User: The surface this binder covers is a run of beta strands and neighboring loops on the lysis protein from Enterobacterales, whose sequence here may be a single domain. The binder is an 81-residue minibinder.

Target: MIGLLLLSTAGASMVFDRFVMKRSKITGLRVGEHKVEKGYLRIPFFFDTKFNRLKGATIEYTLRDAQFPTTVITGGRRTLEHSRAGSNCEYLDVATSKISTNGAWIVHVKIVHGDSFYNPLYRIFPWT

Starting binder: DEYFYIILIFPGGHVEGIASLKGDKEKAEKIFNLLLEIFSKASDEERIKIAKKLIEKAKNAKSPKEAAEEVIKELEKIKNQ

The two are predicted to dock like this:
Amino acid sequence: MIGLLLLSTAGASMVFDRFVMKRSKITGLRVGEHKVEKGYLRIPFFFDTKFNRLKGATIEYTLRDAQFPTTVITGGRRTLEHSRAGSNCEYLDVATSKISTNGAWIVHVKIVHGDSFYNPLYRIFPWT
Amino acid sequence: DEYFYIILIFPGGHVEGIASLKGDKEKAEKIFNLLLEIFSKASDEERIKIAKKLIEKAKNAKSPKEAAEEVIKELEKIKNQ
Repeated sequence: MIGLLLLSTAGASMVFDRFVMKRSKITGLRVGEHKVEKGYLRIPFFFDTKFNRLKGATIEYTLRDAQFPTTVITGGRRTLEHSRAGSNCEYLDVATSKISTNGAWIVHVKIVHGDSFYNPLYRIFPWT
Repeated sequence: DEYFYIILIFPGGHVEGIASLKGDKEKAEKIFNLLLEIFSKASDEERIKIAKKLIEKAKNAKSPKEAAEEVIKELEKIKNQ
């Protein structure tokens, strides 16, 4: 009797957590001050994680050039299995020969927040 | 979450951000398409002038959401001239 109540409460909590609360495990994504070095543009991205390991979590960076819209540069897909809780910084480096001068770029950052040890619905219905 | 950062590049490699959008692909693509249309027809001097105006609009906005709206308004104004 108590066991069925606990399972039902846990199930309702998991549904509430996944679909209503939508807790993000990677937060505070922000772009930092860029640097231009010989032939390279370096763009820092800062973010916070709540957990030491984020299985199934990824960050993907994609750049598109507004002057040459068929030019797409993928900065790579980064896994966070070994990330530390707290503040993190990753760099997107782009050769300046690959980008238009006096132009515009869109940097698309896609985040998959990964699994939850306590809520398997994040594996079935990934939070991105 | 999906994030879209729109970045303008000046001579000498100086970079300034004008929009930061979370989850709004349609608005990000609208800004991108407006920039494509305007910058493809503009001279280098015109691009710099436009970029400085957009940066000013973005910096004076109260939020990233308002910055994106102000940038769209300015781009549409330029397109219609």

How do they fit together?

Reply: Every structure and binding effect described here is computed, not measured. The binder's first strand pairs, backbone to backbone, with the target stretch from Asn102 to Ile111. Its second strand meets target His34 and Leu41, while its first helix covers target Ala104 and the segment from Arg64 to Pro69. The starting design is the initial running best.

User: Binder Tyr5 lies against target Val31 and Val109, with a backbone hydrogen bond to Val107. What does Tyr5Ile do?

Reply: It underperforms badly in silico, and no reliable pose emerges. A short, branched side chain probably cannot span the surface that tyrosine covers.

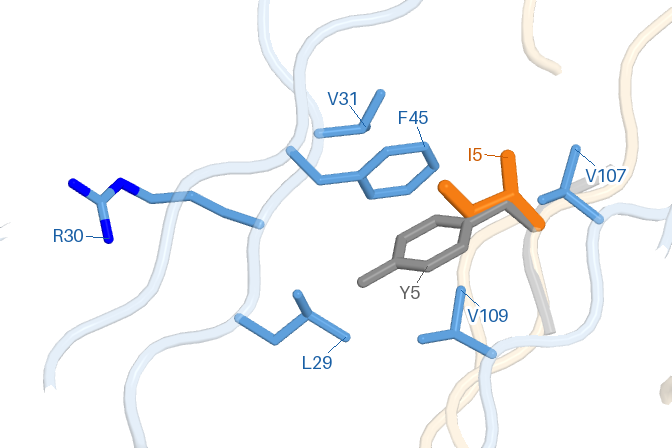
Tyr5Ile laid onto the earlier pose near target Val31, Phe45 and Val109, with the old side chain gray, the new one orange and target residues blue. Only one of the repeated predictions is pictured each time, with dashes for its possible hydrogen bonds; the discussion ignores those that don't recur across predictions.

User: Binder Glu2 rests on target His108. How about Glu2His?

Reply: That is a poorer predicted binder than the running best, and its placement is uncertain. An acidic side chain may suit the target histidine better than another ring does.

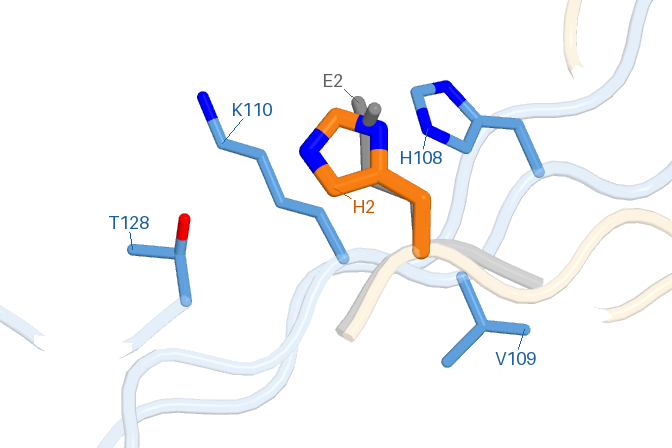
Glu2His laid onto the earlier pose, beside target His108 and Lys110.

User: Pro11, in a binder loop, touches target Asn102. What happens with Pro11Ile?

Reply: The edit is expected to reduce affinity sharply. There is no dependable pose, but proline restricts the backbone and may shape the turn between the binder's strands.

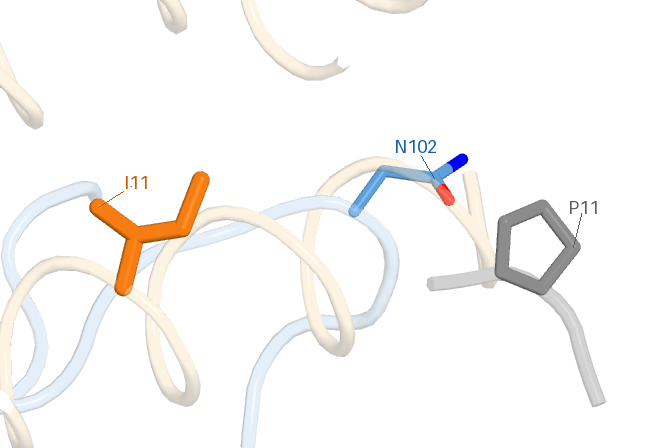
Pro11Ile laid onto the earlier pose, beside target Asn102.

User: Binder Tyr3 contacts target Leu29 and Ile111 and pairs with the backbone of Val109. And Tyr3Asn?

Reply: It is computed to be strongly unfavorable, leaving the complex ill defined. Small, polar asparagine is probably a poor cover for those hydrophobic side chains.

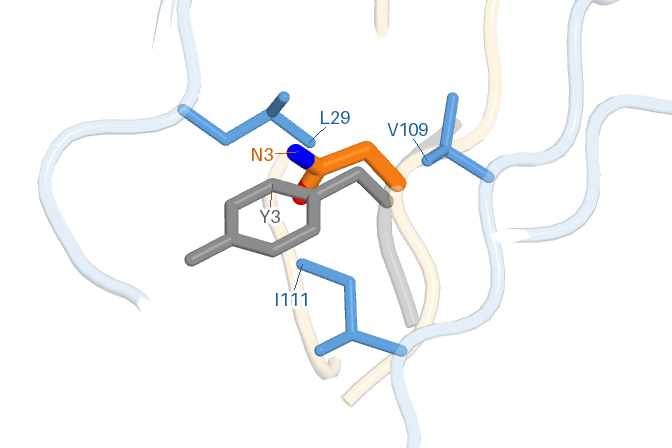
Tyr3Asn laid onto the earlier pose, near target Leu29, Val109 and Ile111.

User: Binder Phe4 sits on target Ile106 and His108. How does Phe4Leu fare?

Reply: It underperforms in silico and cannot be placed with confidence. Leucine is still hydrophobic, so the flat ring itself may matter beside the histidine.

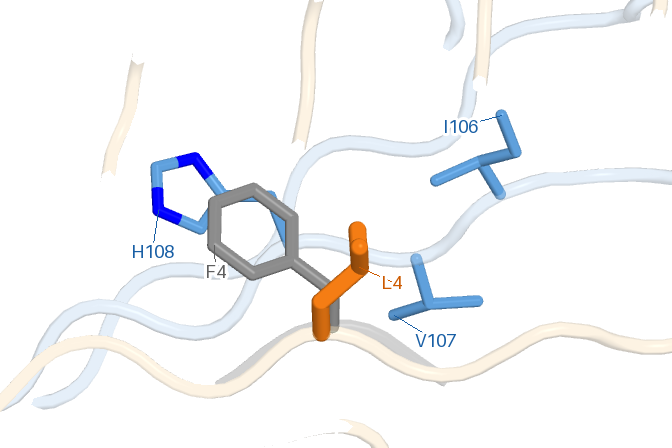
Phe4Leu with target Ile106, Val107 and His108.

User: Binder Glu2 touches target His108, and binder Ile6 touches target Ile106. What about Glu2Trp/Ile6Trp?

Reply: Together they make a poorer predicted binder, with no trustworthy pose. The bulky rings may crowd the paired strands, though neither edit can be blamed individually.

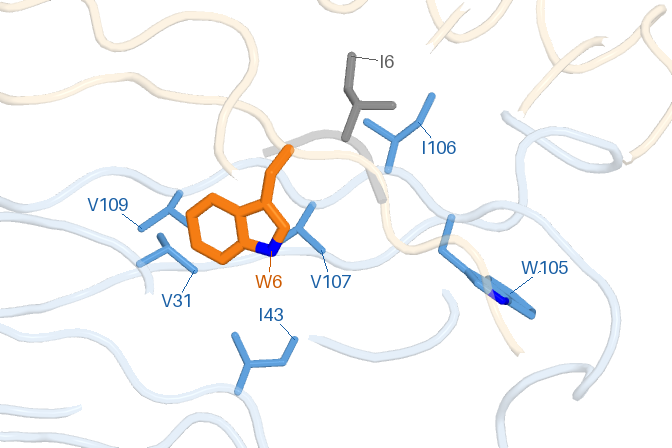
The Ile6Trp edit with target Trp105, Ile106 and Val107.

User: On the second strand, binder Gly13 grazes target Val36. Binder Val15 contacts target His34 and Leu41, and its backbone hydrogen-bonds to that histidine. What does Gly13Val/Val15Arg do?

Reply: Predicted binding is about the same, so the start remains the running best. The pose shifts: Val13 has no lasting target contact, while Arg15 lies against target Val31 and hydrogen-bonds to the backbone of Gly32. The new contacts may offset the lost ones.

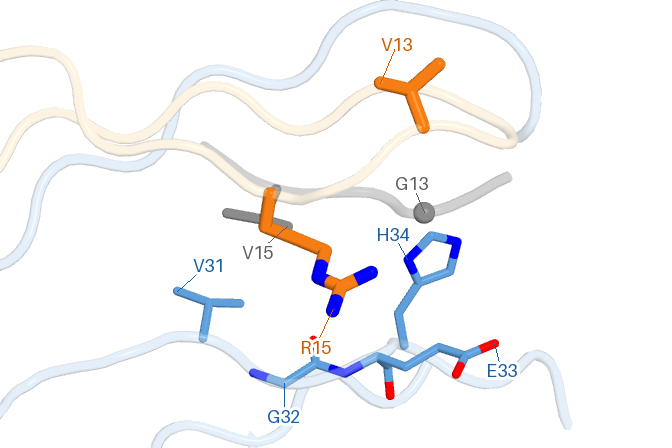
Gly13Val/Val15Arg near target Val31, Gly32 and His34, with the old binder laid onto the new pose.

User: Back at binder Ile6, against target Ile106, what about Ile6Pro?

Reply: It is computed to be unfavorable, and the binding geometry is unresolved. Proline lacks a backbone amide hydrogen and fits strands poorly, so it likely distorts the pairing strand.

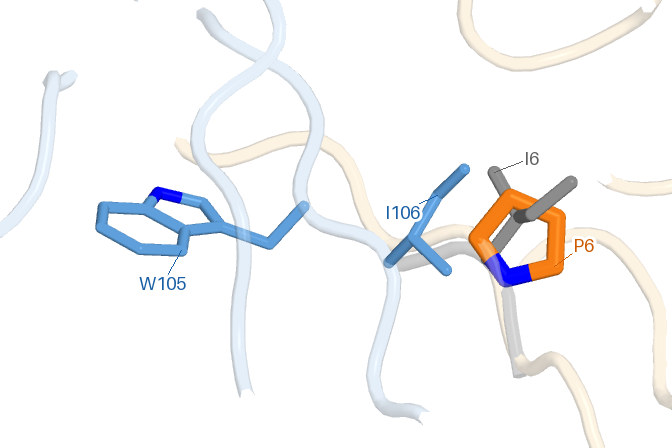
Ile6Pro laid onto the earlier pose, beside target Trp105 and Ile106.

User: Binder Tyr3 covers target Leu29 and Ile111, and binder Phe32, in the first helix, meets target Arg64, Asp65, Ala66 and Ile106. How does Tyr3Met/Phe32Trp do?

Reply: This is a much poorer predicted binder. It has no reliable pose, and this trial alone cannot separate the two edits.

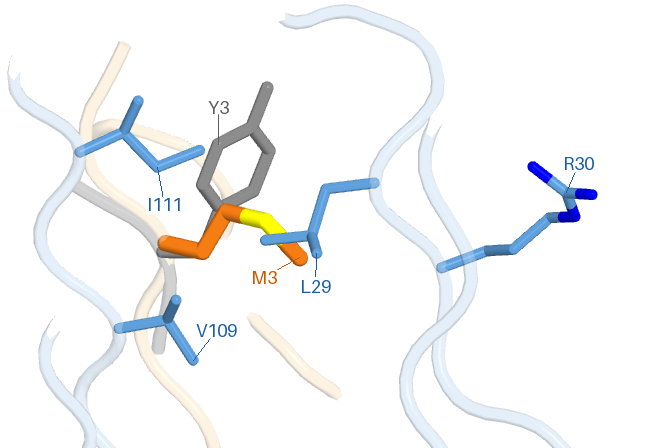
The Tyr3Met edit of the pair, laid onto the earlier pose near target Leu29 and Ile111.

User: And Tyr3Met alone, at that same patch?

Reply: It also underperforms by a wide margin in silico, again without a clear placement. Tyr3Met is therefore enough for a large loss, and the effect of Phe32Trp remains unknown. With asparagine and methionine both disfavored, the site seems to want tyrosine's broad ring.

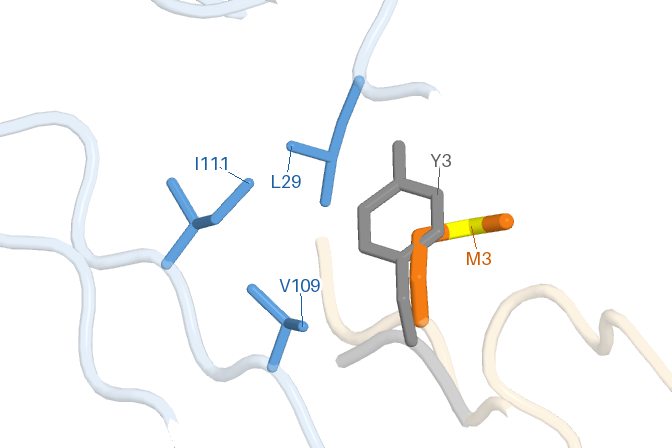
Tyr3Met laid onto the earlier pose, near target Leu29, Val109 and Ile111.

User: What about Glu2Phe/Ile6Phe, where the old residues touch target His108 and Ile106 respectively?

Reply: Reduced affinity is expected, and the pose is uncertain. As with the tryptophans, rings may fit poorly at one or both positions.

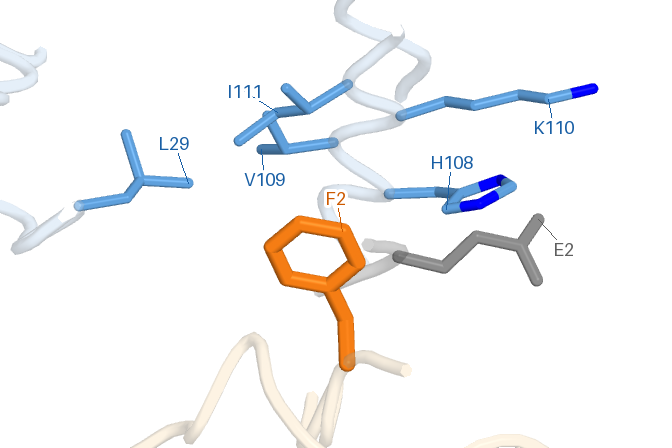
The Glu2Phe edit laid onto the earlier pose, near target His108 and Lys110.

User: Binder Asp1 pairs with the backbone of target Ile111. What does Asp1Gln change?

Reply: It is computed to be roughly neutral and is not kept. In a shifted pose, Gln1 hydrogen-bonds to the backbones of target His113 and Trp127, and binder Glu2 gains packing and a salt bridge with target Lys110. Binder Tyr3 leaves target Leu29 and pairs with Ile111 instead of Val109, while binder Tyr5 loses its backbone bond to target Val107. The strand appears to slide, with gains and losses balancing.

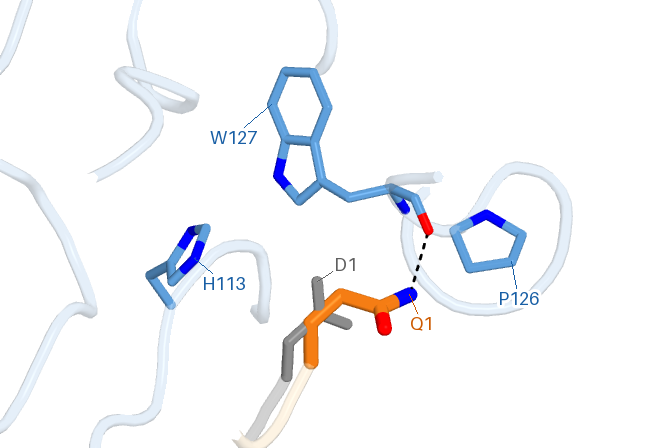
Asp1Gln near target His113, Pro126 and Trp127, with the old binder laid onto the new pose.

User: Binder Tyr5 lies on target Val31 and Val109. How about Tyr5Phe?

Reply: That is expected to reduce affinity greatly, and no dependable pose results. Both isoleucine and phenylalanine lack the hydroxyl, which suggests it matters, but tyrosine's contacts do not show why.

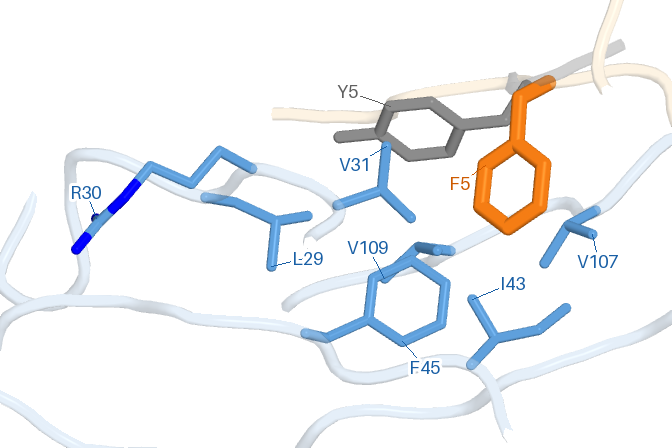
Tyr5Phe laid onto the earlier pose, near target Val31, Phe45 and Val109.

User: Leu36, in the binder's first helix, touches target Ala66, Gln67 and Pro69. What does Leu36Ser do?

Reply: It outperforms the start in silico and becomes the running best. Ser36 still touches target Ala66 and now hydrogen-bonds to its backbone. This loop offers polar backbone groups, which a small hydroxyl side chain probably suits better than leucine does.

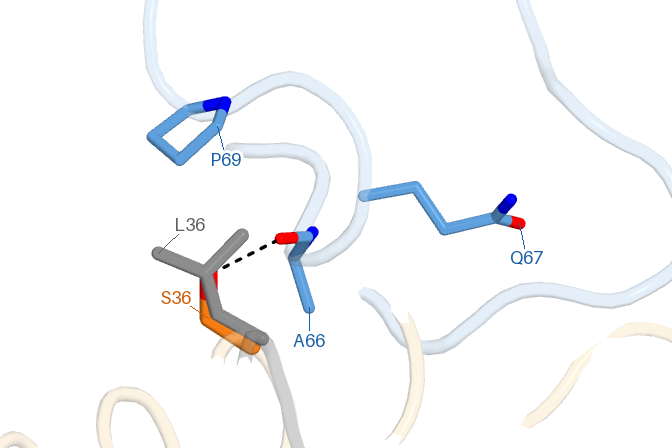
Leu36Ser with target Ala66, Gln67 and Pro69.

User: Binder Leu8 rests on target Ala104, and binder His14 on target His34. With Ser36 in place, what about Leu8Phe/His14Tyr?

Reply: The pair gives a better predicted binder, and both edits are carried forward. Phe8 and Tyr14 keep those same target partners. The larger side chains may cover them more fully, but neither edit can be credited alone.

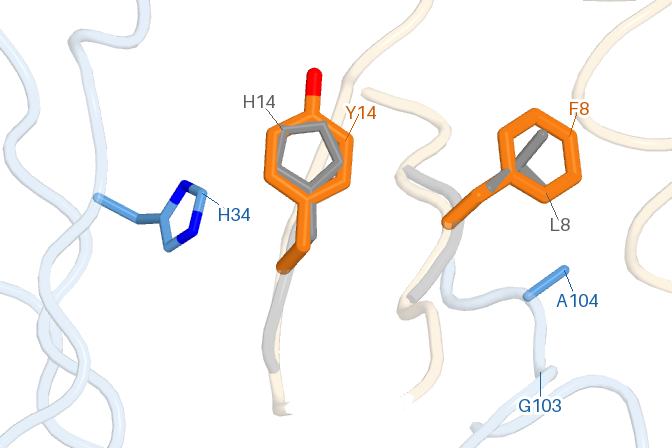
Leu8Phe/His14Tyr with target His34, Gly103 and Ala104.

User: Gly17, on the binder's second strand, makes no consistent contact with the target. And Gly17Phe?

Reply: It is computed to be favorable and joins the running best. Phe17 reaches target Val31, although binder Asp1 loses a contact with target His113. The ring likely buries hydrophobic surface that glycine leaves open, and it may also steady the strand.

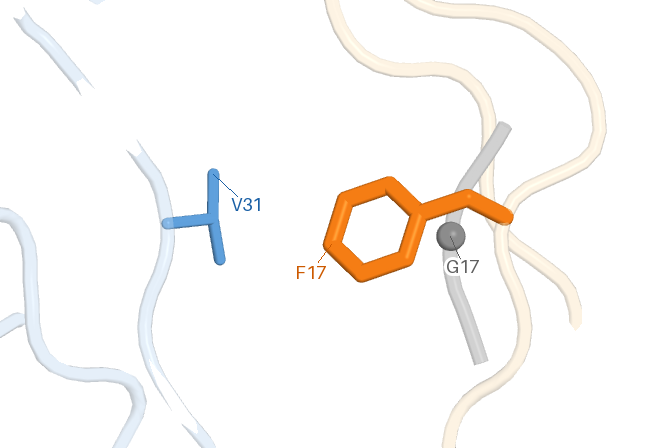
Gly17Phe with target Val31.

User: Asp44, in the binder's second helix, only brushes target Asn102. What comes of Asp44Asn?

Reply: Expected affinity is essentially unchanged, so the running best keeps Asp44. Asn44 settles against target Asn102, but that closer contact apparently adds little.

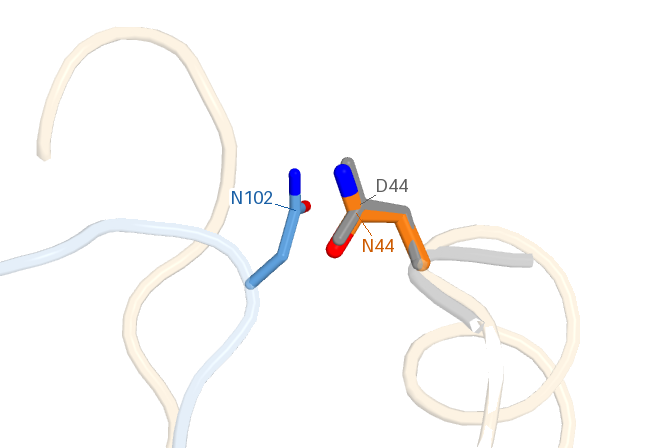
Asp44Asn with target Asn102.

User: Binder Val15 touches target His34 and Leu41, with its backbone bonded to the histidine. How does Val15Thr compare?

Reply: It heavily underperforms the running best in silico. Thr15 touches and hydrogen-bonds to target His34, but the Leu41 contact is gone. Swapping a methyl for a hydroxyl probably costs hydrophobic packing. The earlier arginine variant also loses that contact, but may compensate through its shifted pose or its accompanying edit.

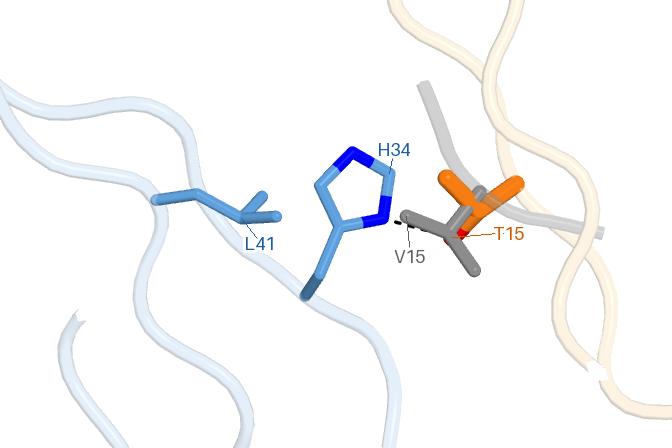
Val15Thr with target His34 and Leu41.

User: Phe10, on the binder's first strand, lightly skims target Thr101 and Asn102. What about Phe10Asn?

Reply: The result is a poorer predicted binder, so Phe10 stays. Asn10 makes the same faint contacts, which leaves the loss unexplained at the interface. The ring may support the binder's own fold.

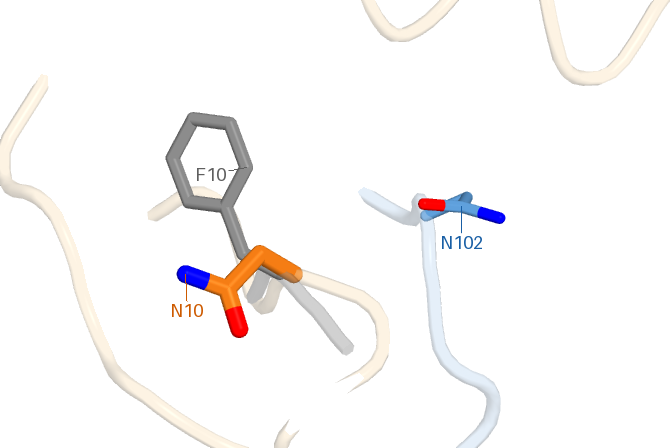
Phe10Asn with target Asn102.

User: Which design is best overall, and what does this target want from a binder?

Reply: The best carries Leu8Phe/His14Tyr/Gly17Phe/Leu36Ser. It far outperforms the start in silico, and its interface is predicted with confidence.

Its sequence: DEYFYIIFIFPGGYVEFIASLKGDKEKAEKIFNLLSEIFSKASDEERIKIAKKLIEKAKNAKSPKEAAEEVIKELEKIKNQ

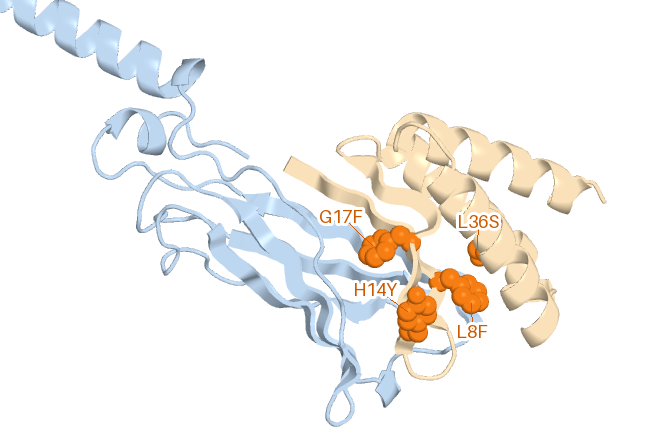
The whole final complex, with the target pale blue, the binder pale orange and the side chains that differ from the start as orange spheres.

The predictions favor a binder strand paired along target Asn102 to Ile111, with specific side chains on it. These are binder Tyr3 over target Leu29, binder Phe4 on target His108, and binder Tyr5 among target Val31, Phe45 and Val109. Glu2 and Ile6 are preferred within that strand, with Phe10 at its end and Pro11 in the following loop.

On the second strand, they favor hydrophobic Val15 against target His34 and Leu41, and a ring at position 17 on target Val31. Binder Tyr14 and Phe8 are supported as a pair, with Phe8 lying on target Asn102 and Gly103 in the final model. In the first helix, small, polar Ser36 suits the backbone of target Ala66. Nearby, binder Phe32 retains its packing and binder Glu29 its salt bridge to target Arg64, though no trial isolates either.

The predictions argue against replacing binder Tyr3 or Tyr5, even with phenylalanine in the latter case, and against removing Pro11 or putting proline inside the pairing strand. They also disfavor large rings at positions 2 and 6 together, and small polar side chains in place of Phe10 or Val15.